# Antibody substitutions against heme-degrading monooxygenase HmoB

The target is HmoB from Actinomycetes: MVKARRGARPVFPERCLVPSVVKINALTVPADQREVLEQRFASRAGAVEGSDGFEWFELLRPIEGTDQYLVYTRWRSEEDFQAWMEGPMKAAHQGGAGAGAGGGERPKPAASGSQVWSFEVVQQAAPKQA

The starting antibody Fv, numbered sequentially along each chain, is: VH: QVQLVQSGAEVKKPGASVKVSCKGSGYAFTDYDMHWVRQAPGQRLEWIGEIDPEDGSTKYNQKFKGRVTLTVDISASTAYMELSSLRSEDTAVYYCARDLGFLLQLRAFLIWGQGTLVTVSS VL: DVVMTQSPLSLPVTPGEPASISCRSSQSLDDSDSSNNVNWYLQKPGQSPQLLIYGVSNRGSGVPDRFSGSGSGTDFTLKISRVEAEDVGVYYCMQGGSSPPTFGQGTKVEIK

Structure prediction before any mutation:
Amino acid sequence: MVKARRGARPVFPERCLVPSVVKINALTVPADQREVLEQRFASRAGAVEGSDGFEWFELLRPIEGTDQYLVYTRWRSEEDFQAWMEGPMKAAHQGGAGAGAGGGERPKPAASGSQVWSFEVVQQAAPKQA
Amino acid sequence: QVQLVQSGAEVKKPGASVKVSCKGSGYAFTDYDMHWVRQAPGQRLEWIGEIDPEDGSTKYNQKFKGRVTLTVDISASTAYMELSSLRSEDTAVYYCARDLGFLLQLRAFLIWGQGTLVTVSS
Amino acid sequence: DVVMTQSPLSLPVTPGEPASISCRSSQSLDDSDSSNNVNWYLQKPGQSPQLLIYGVSNRGSGVPDRFSGSGSGTDFTLKISRVEAEDVGVYYCMQGGSSPPTFGQGTKVEIK
């Protein structure tokens, strides 16, 4: 135990670090649009996961306490989040419909309302396991 | 640097059409919606429509439906707005504008083109 | 369409003093298709609009912390805690939740 290697323990150091930031987008979603929302996020999840400073993403379905979905993202810093919004220098997608006259009418948005909340992470913990 | 660069000013006669281009650079073109907004002299900003470059789907302000067509050319990272049956009231600066990305689910416009003056004179 | 009404339409300011711009929607934006998608832009003379505030209260990239937004329901406010000379221009609120998105008339801020 005393010489056990610290493999797979995601414990944040106690040293002075710039706090991670959390952005939560609280979505009002009509009941008949829940599965549509979840499918749209699943098809787009890869767009953010490679961004510099991205730390975590969860799409949370409400069970109790609220009717809102939460789009939870965690970023190393506010600057990394802002850079993602500006669009990181990734290769542009080359495979799209992009028809010259425009496609069909855009589907109705699955979410009917949105609130954006911002937080600093002041404390976090991981499971204690080897 | 992320930017949107629009085509130059146009002078048109009533009844003609105009096609304004908007080239995006410095970002993943298909990951963000493109919007079009105009501003007539001394008037408020007015939203024209939006296009999802991923699949080309569009939504238009009903005020312009039937006269406006939004398209994209993904290989050129360029969006286009065509407005037909021009009237003198269509004299305005036309802007393209890019949103914040899908995570926020907001229509808020972070990156704007420099604007294209379209003058419709009889 | 949701009508966004700004007040005042003209706002002469003295540098160093606070300023406040009101925006009122023709229907509540809290609990339906339009909640909290209220945004603010500054259009400086001869320039394109620039995003100041998105989602009621979040500052856009590079926006100084003297700008703040607040509000709910039908009433929204942009505040500038200490006006600077470069803050002159026309300020617009926008709702993006209901289609079509709609802008206020603008508030012209100028140095007196």

Nothing here rests on measured affinities, and the structures and outcomes are all computed predictions.

1. Do heavy-chain R98Q and L100I damage the interface? Yes, predicted binding suffers greatly, and the starting antibody remains the working design. Heavy-chain Arg98 hydrogen-bonds to the backbone of target Met85 and Glu86, while heavy-chain Leu100 rests against that methionine. Glutamine may be too short for those bonds, but the variant has no reliable model.

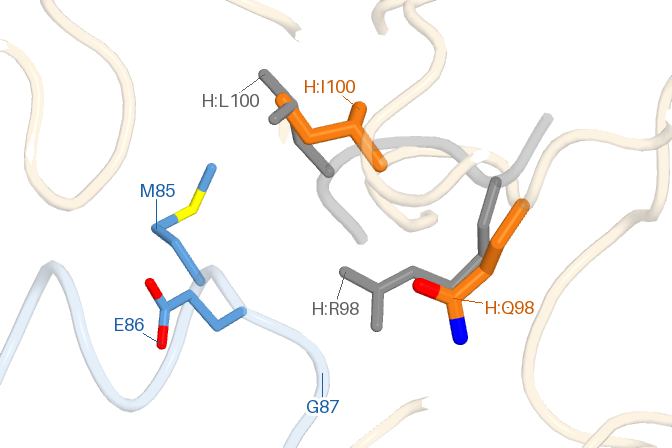
Heavy-chain R98Q and L100I are shown by target Met85, Glu86 and Gly87, with old side chains gray, new ones orange and target residues blue. Dashes in these pictures mark polar contacts in a single prediction; the text follows the consensus of the predictions, so the two can differ.

2. What happens to binding with heavy-chain G26S and L100K? It is predicted to deteriorate, so neither stays. Heavy-chain Gly26 only grazes the target's Gly87–Met89 loop. The new arrangement is uncertain, but replacing leucine with charged lysine beside nonpolar target Met85 is a plausible cost.

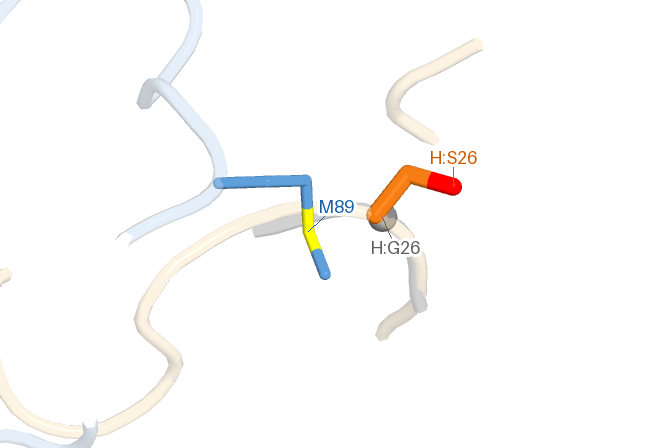
Heavy-chain G26S is shown with target Met89.

3. If the budget covers only improvements, do heavy-chain A28D and Q105P qualify? They don't; predicted binding is about flat. The aspartate gains a hydrogen bond to target His93, and proline preserves the contact with target Leu27. However, heavy-chain Leu104 loses its backbone hydrogen bonds to target Asn25 and Ser114, perhaps cancelling the gain.

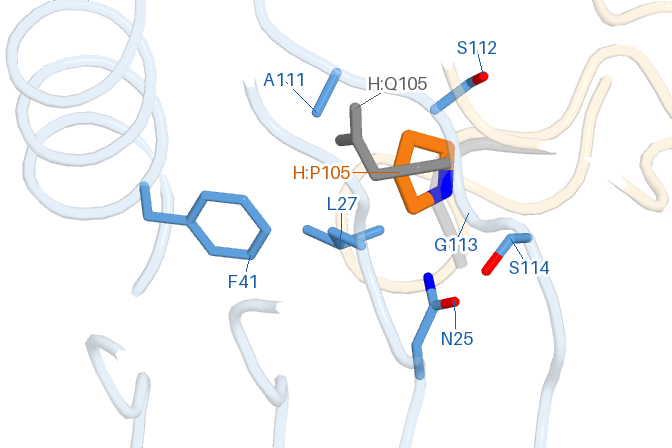
Heavy-chain Q105P appears among target Asn25, Leu27, Phe41 and Ser114.

4. Would heavy-chain R98S and L100E harm the interface? Yes, binding is expected to suffer badly, and both are dropped. No dependable structure emerges, but serine probably cannot reach the target backbone as arginine does, and glutamate brings charge where leucine meets target Met85.

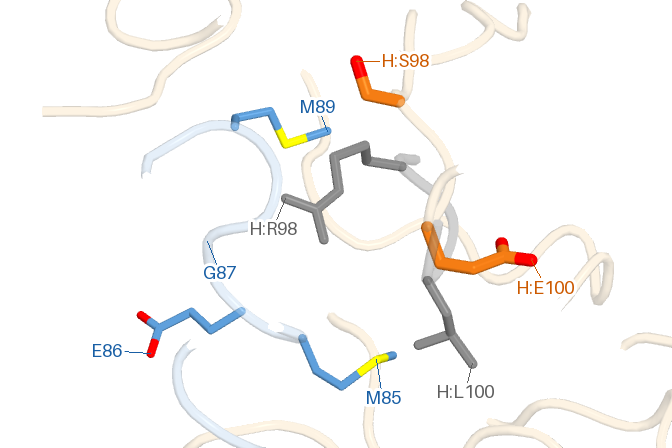
Heavy-chain R98S and L100E appear with target Met85, Glu86, Gly87 and Met89.

5. How does binding respond to heavy-chain L110V with light-chain Y54L? It weakens in the prediction, leaving the working design unchanged. Both original residues lie against target Met85, and the leucine also meets target Glu86. Smaller side chains may cover this patch less well, though their placement is unresolved.

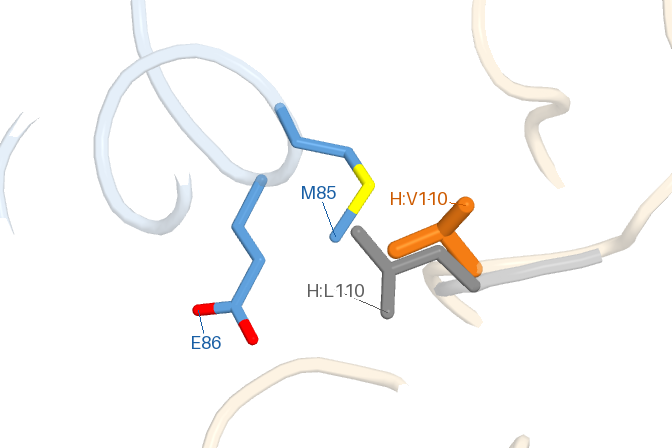
Heavy-chain L110V is drawn beside target Met85 and Glu86.

6. Do heavy-chain T58S and light-chain N36S qualify as an improvement? They don't; computed binding stays roughly level. Heavy-chain Ser58 keeps the backbone hydrogen bonds to target Gly104 and Arg106, which apparently do not need threonine's methyl group. The light-chain substitution trades contact with target Gln115 for a glancing touch on Ser114.

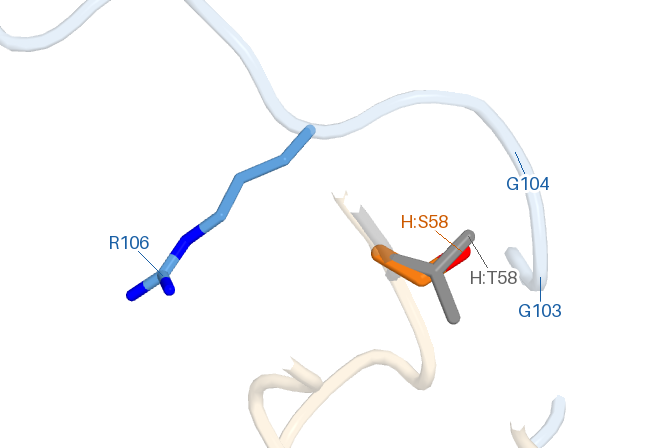
Heavy-chain T58S is shown with target Gly103, Gly104 and Arg106.

7. Does heavy-chain E50D with light-chain Y54R damage binding? Yes, severely in the prediction, so the pair is discarded. Heavy-chain Glu50 forms a salt bridge with target Arg106, and light-chain Tyr54 covers target Met85. Aspartate may fall short and arginine may suit methionine poorly, but no trustworthy model settles this.

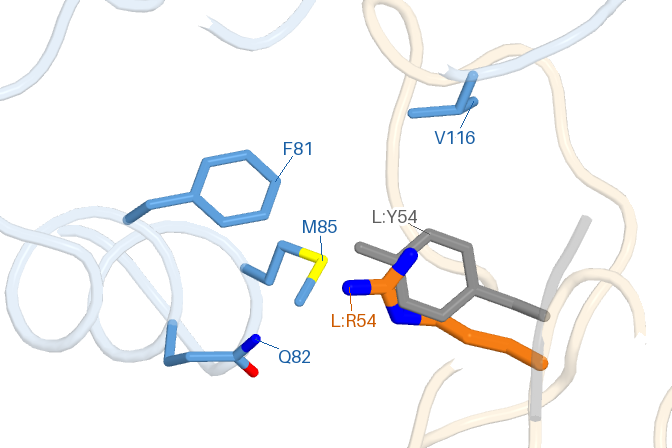
Light-chain Y54R appears with target Phe81, Gln82, Met85 and Val116.

8. What happens when the antibody carries heavy-chain T30F and Y32L? Predicted binding deteriorates, and neither is kept. The threonine only brushes target His93, whereas the tyrosine hydrogen-bonds to the backbone of target Trp84 and contacts Gly87. Leucine's side chain cannot make that bond, a possible cause, although the variant cannot be placed reliably.

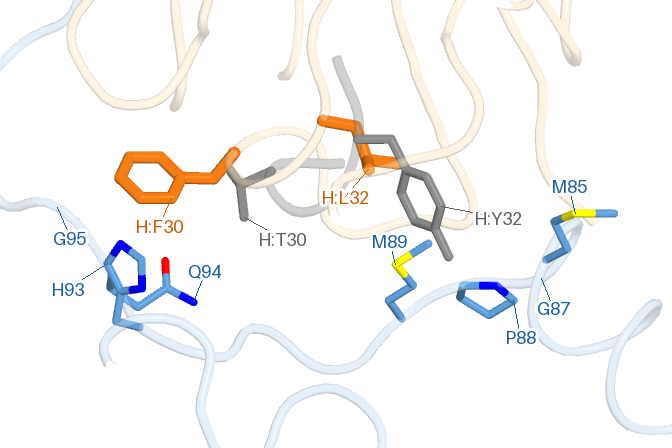
Heavy-chain T30F and Y32L appear with target Met85, Gly87, Pro88 and His93.

9. Would light-chain D31E and N37E earn a place on an improvements-only budget? They would; predicted binding rises, and both enter the working design. Light-chain Glu37 settles against target Ser114, which asparagine hardly reaches, while light-chain position 31 still makes no lasting contact. Heavy-chain Asp33 switches its salt bridging from target Arg106 to Arg40 and Lys108, heavy-chain Glu50 also releases Arg106, and heavy-chain Thr30 gains a backbone hydrogen bond to target Arg44. This rearrangement may contribute, but neither substitution can be credited alone.

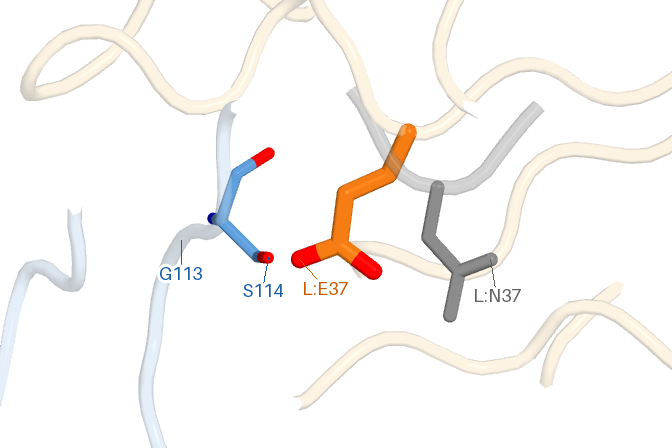
Light-chain N37E is drawn beside target Gly113 and Ser114.

10. Do heavy-chain D52E and F102E hurt the interface? Yes, modelled binding falls sharply, so both are rejected. Heavy-chain Glu52 bridges target Arg44 and Arg106 instead of Arg40 and Arg44. Heavy-chain Glu102 also pairs with Arg44 but gives up phenylalanine's contacts with target Phe41, Ala47 and Trp84. The new charge pairs seem a poor exchange for that nonpolar packing.

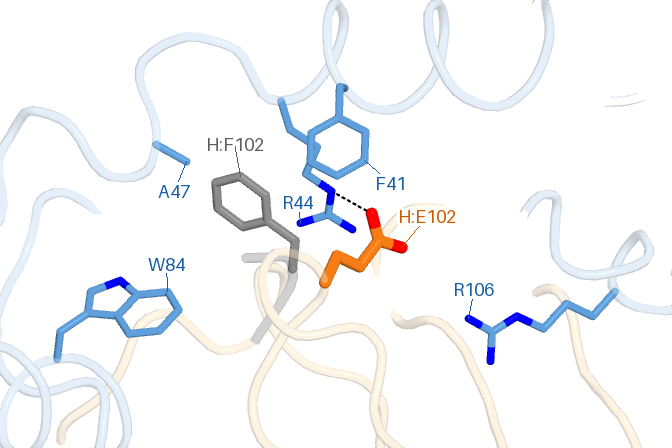
Heavy-chain F102E appears among target Phe41, Arg44, Ala47 and Trp84.

11. What do heavy-chain D31L and light-chain S98G do to binding? It is predicted to improve, and both join the working design. The aspartate contacts target Trp84 and hydrogen-bonds to His93, whereas leucine packs against both, plus target Arg44 and Ala47. Light-chain position 98 has no persistent contact either way, so broader packing is the likelier explanation, though it is not isolated.

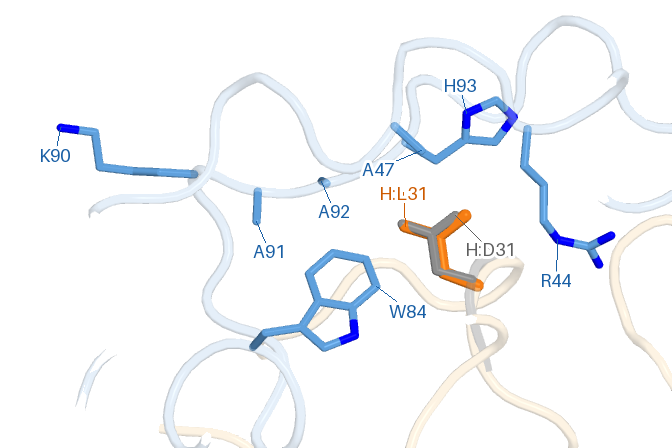
Heavy-chain D31L is shown with target Arg44, Ala47, Trp84 and His93.

12. Are heavy-chain L31D and light-chain E37N worth funding as an improvement? They aren't; predicted binding drops steeply. Leucine's broad packing gives way to a backbone hydrogen bond with target Arg44, and asparagine loses contact with target Ser114. Heavy-chain Asp33 returns to target Arg106. Since light-chain Glu31 and Gly98 remain, at least one of the reverted positions appears important.

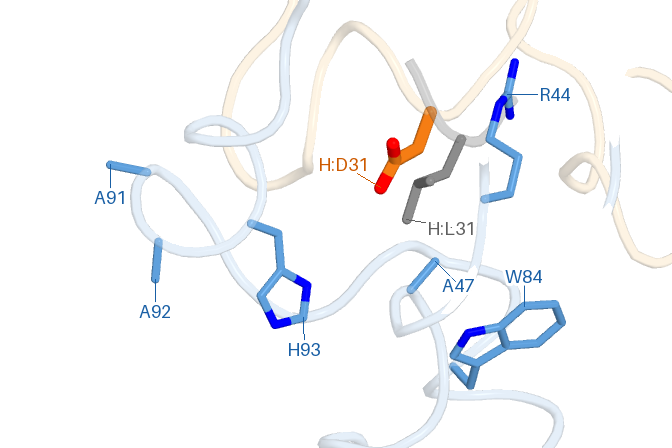
Heavy-chain L31D is shown with target Arg44, Ala47, Trp84 and His93.

13. Would heavy-chain E50D and L100F damage the interface? Yes, binding is expected to suffer greatly, and the working design stands. The shorter aspartate loses glutamate's contact with target Lys108, as do heavy-chain Ser57 and the backbone of Thr58. Phenylalanine still meets target Met85, so the cost may lie around Lys108, in the ring's bulk, or both.

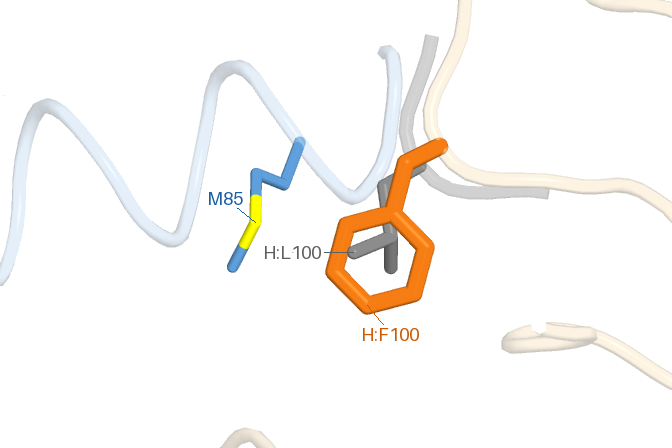
Heavy-chain L100F is drawn beside target Met85.

14. How does binding change with heavy-chain G26S and light-chain S34N? It stays about level in the prediction, so neither is adopted. Heavy-chain Ser26 gains a backbone hydrogen bond to target Met89, light-chain position 34 remains peripheral, and contacts with target Lys108 and Ser114 slip elsewhere. Tolerance of G26S here suggests that L100K is the liability in trial 2.

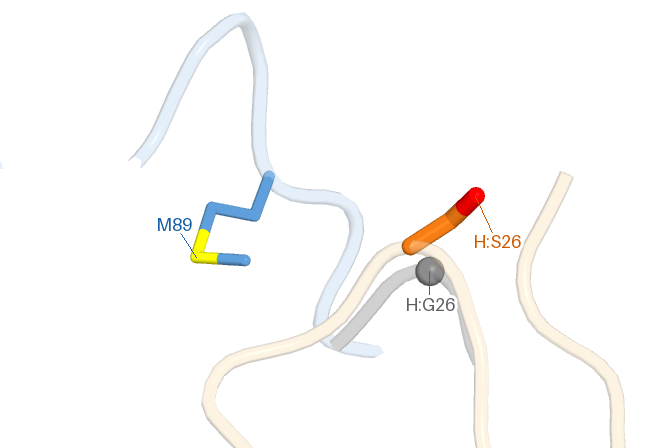
Heavy-chain G26S appears beside target Met89.

15. With only gains worth keeping, do heavy-chain T58Y and L100I qualify? They don't; computed binding goes down. Tyrosine lies against target Gly104 and Glu105, but the backbone pairing shifts from target Arg106 and Lys108 to Gly104 and Arg106. Isoleucine retains contact with target Met85. The shifted loop, or packing lost elsewhere at target Ala47 and Val48, may explain the decline.

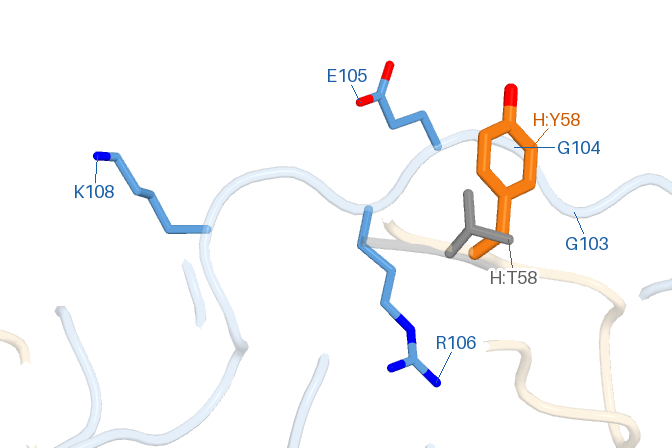
Heavy-chain T58Y appears with target Gly104, Glu105, Arg106 and Lys108.

16. Do heavy-chain G56Y and F102W impair the interface? Yes, predicted binding suffers, and both are set aside. Like glycine, the tyrosine only skims the target's glycine-rich loop. Tryptophan reaches target Val48 but loses Trp84, while contacts with target Lys108 disappear elsewhere. Extra bulk seems to displace useful contacts.

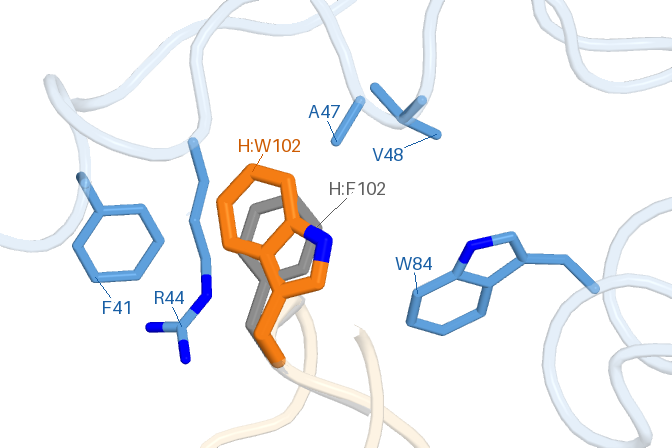
Heavy-chain F102W appears among target Phe41, Arg44, Ala47, Val48 and Trp84.

17. What happens to binding with heavy-chain T58N and light-chain Y54V? It is predicted to deteriorate greatly, so neither stays. Asparagine loses threonine's hydrogen bonds to target Arg106 and Lys108, and valine loses tyrosine's packing against target Met85 and Val116. Either loss could account for the decline.

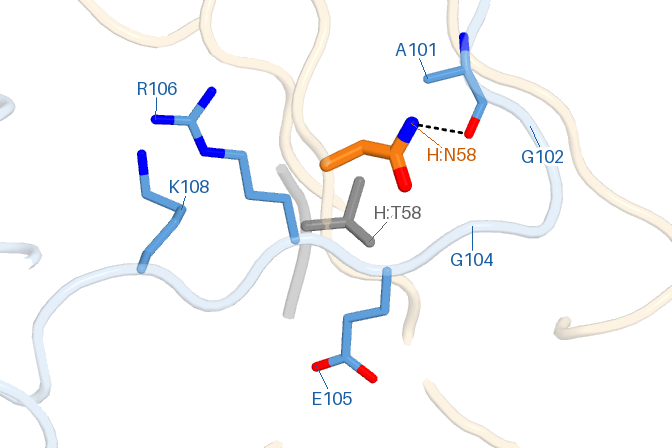
Heavy-chain T58N is shown with target Gly104, Glu105, Arg106 and Lys108.

The best design overall carries heavy-chain D31L and light-chain D31E, N37E and S98G. It is predicted to bind far better than the start, with moderate confidence in its modelled interface.

Its sequence is: VH: QVQLVQSGAEVKKPGASVKVSCKGSGYAFTLYDMHWVRQAPGQRLEWIGEIDPEDGSTKYNQKFKGRVTLTVDISASTAYMELSSLRSEDTAVYYCARDLGFLLQLRAFLIWGQGTLVTVSS VL: DVVMTQSPLSLPVTPGEPASISCRSSQSLDESDSSNEVNWYLQKPGQSPQLLIYGVSNRGSGVPDRFSGSGSGTDFTLKISRVEAEDVGVYYCMQGGGSPPTFGQGTKVEIK

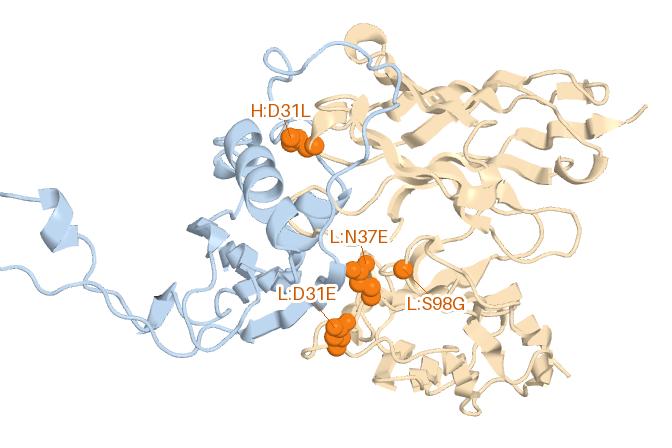
The whole final complex shows the target in pale blue, the antibody in pale orange and side chains that differ from the start as orange spheres.

The predictions favor nonpolar side chains against the target's helices. Heavy-chain Leu31, Phe102 and Leu103 together cover target Phe41, Ala47, Val48 and Trp84, while heavy-chain Leu100 and Leu110 and light-chain Tyr54 surround target Met85. Heavy-chain Leu104 and Gln105 and light-chain Glu37 extend the interface onto the target's strands.

Around this core, they favor acidic heavy-chain Asp33, Glu50 and Asp52 facing the target's basic Arg40, Arg44 and Lys108. They also favor keeping hydrogen bonds to the target backbone, from the long heavy-chain Arg98, aromatic Tyr32 and small Thr58, where serine appears tolerated in the starting design.

They argue against new charges or smaller side chains in the packing around target Met85, shortening heavy-chain Arg98 or Glu50, and making heavy-chain Phe102 acidic or bulkier. Because every trial pairs substitutions, these preferences for individual positions remain inferences.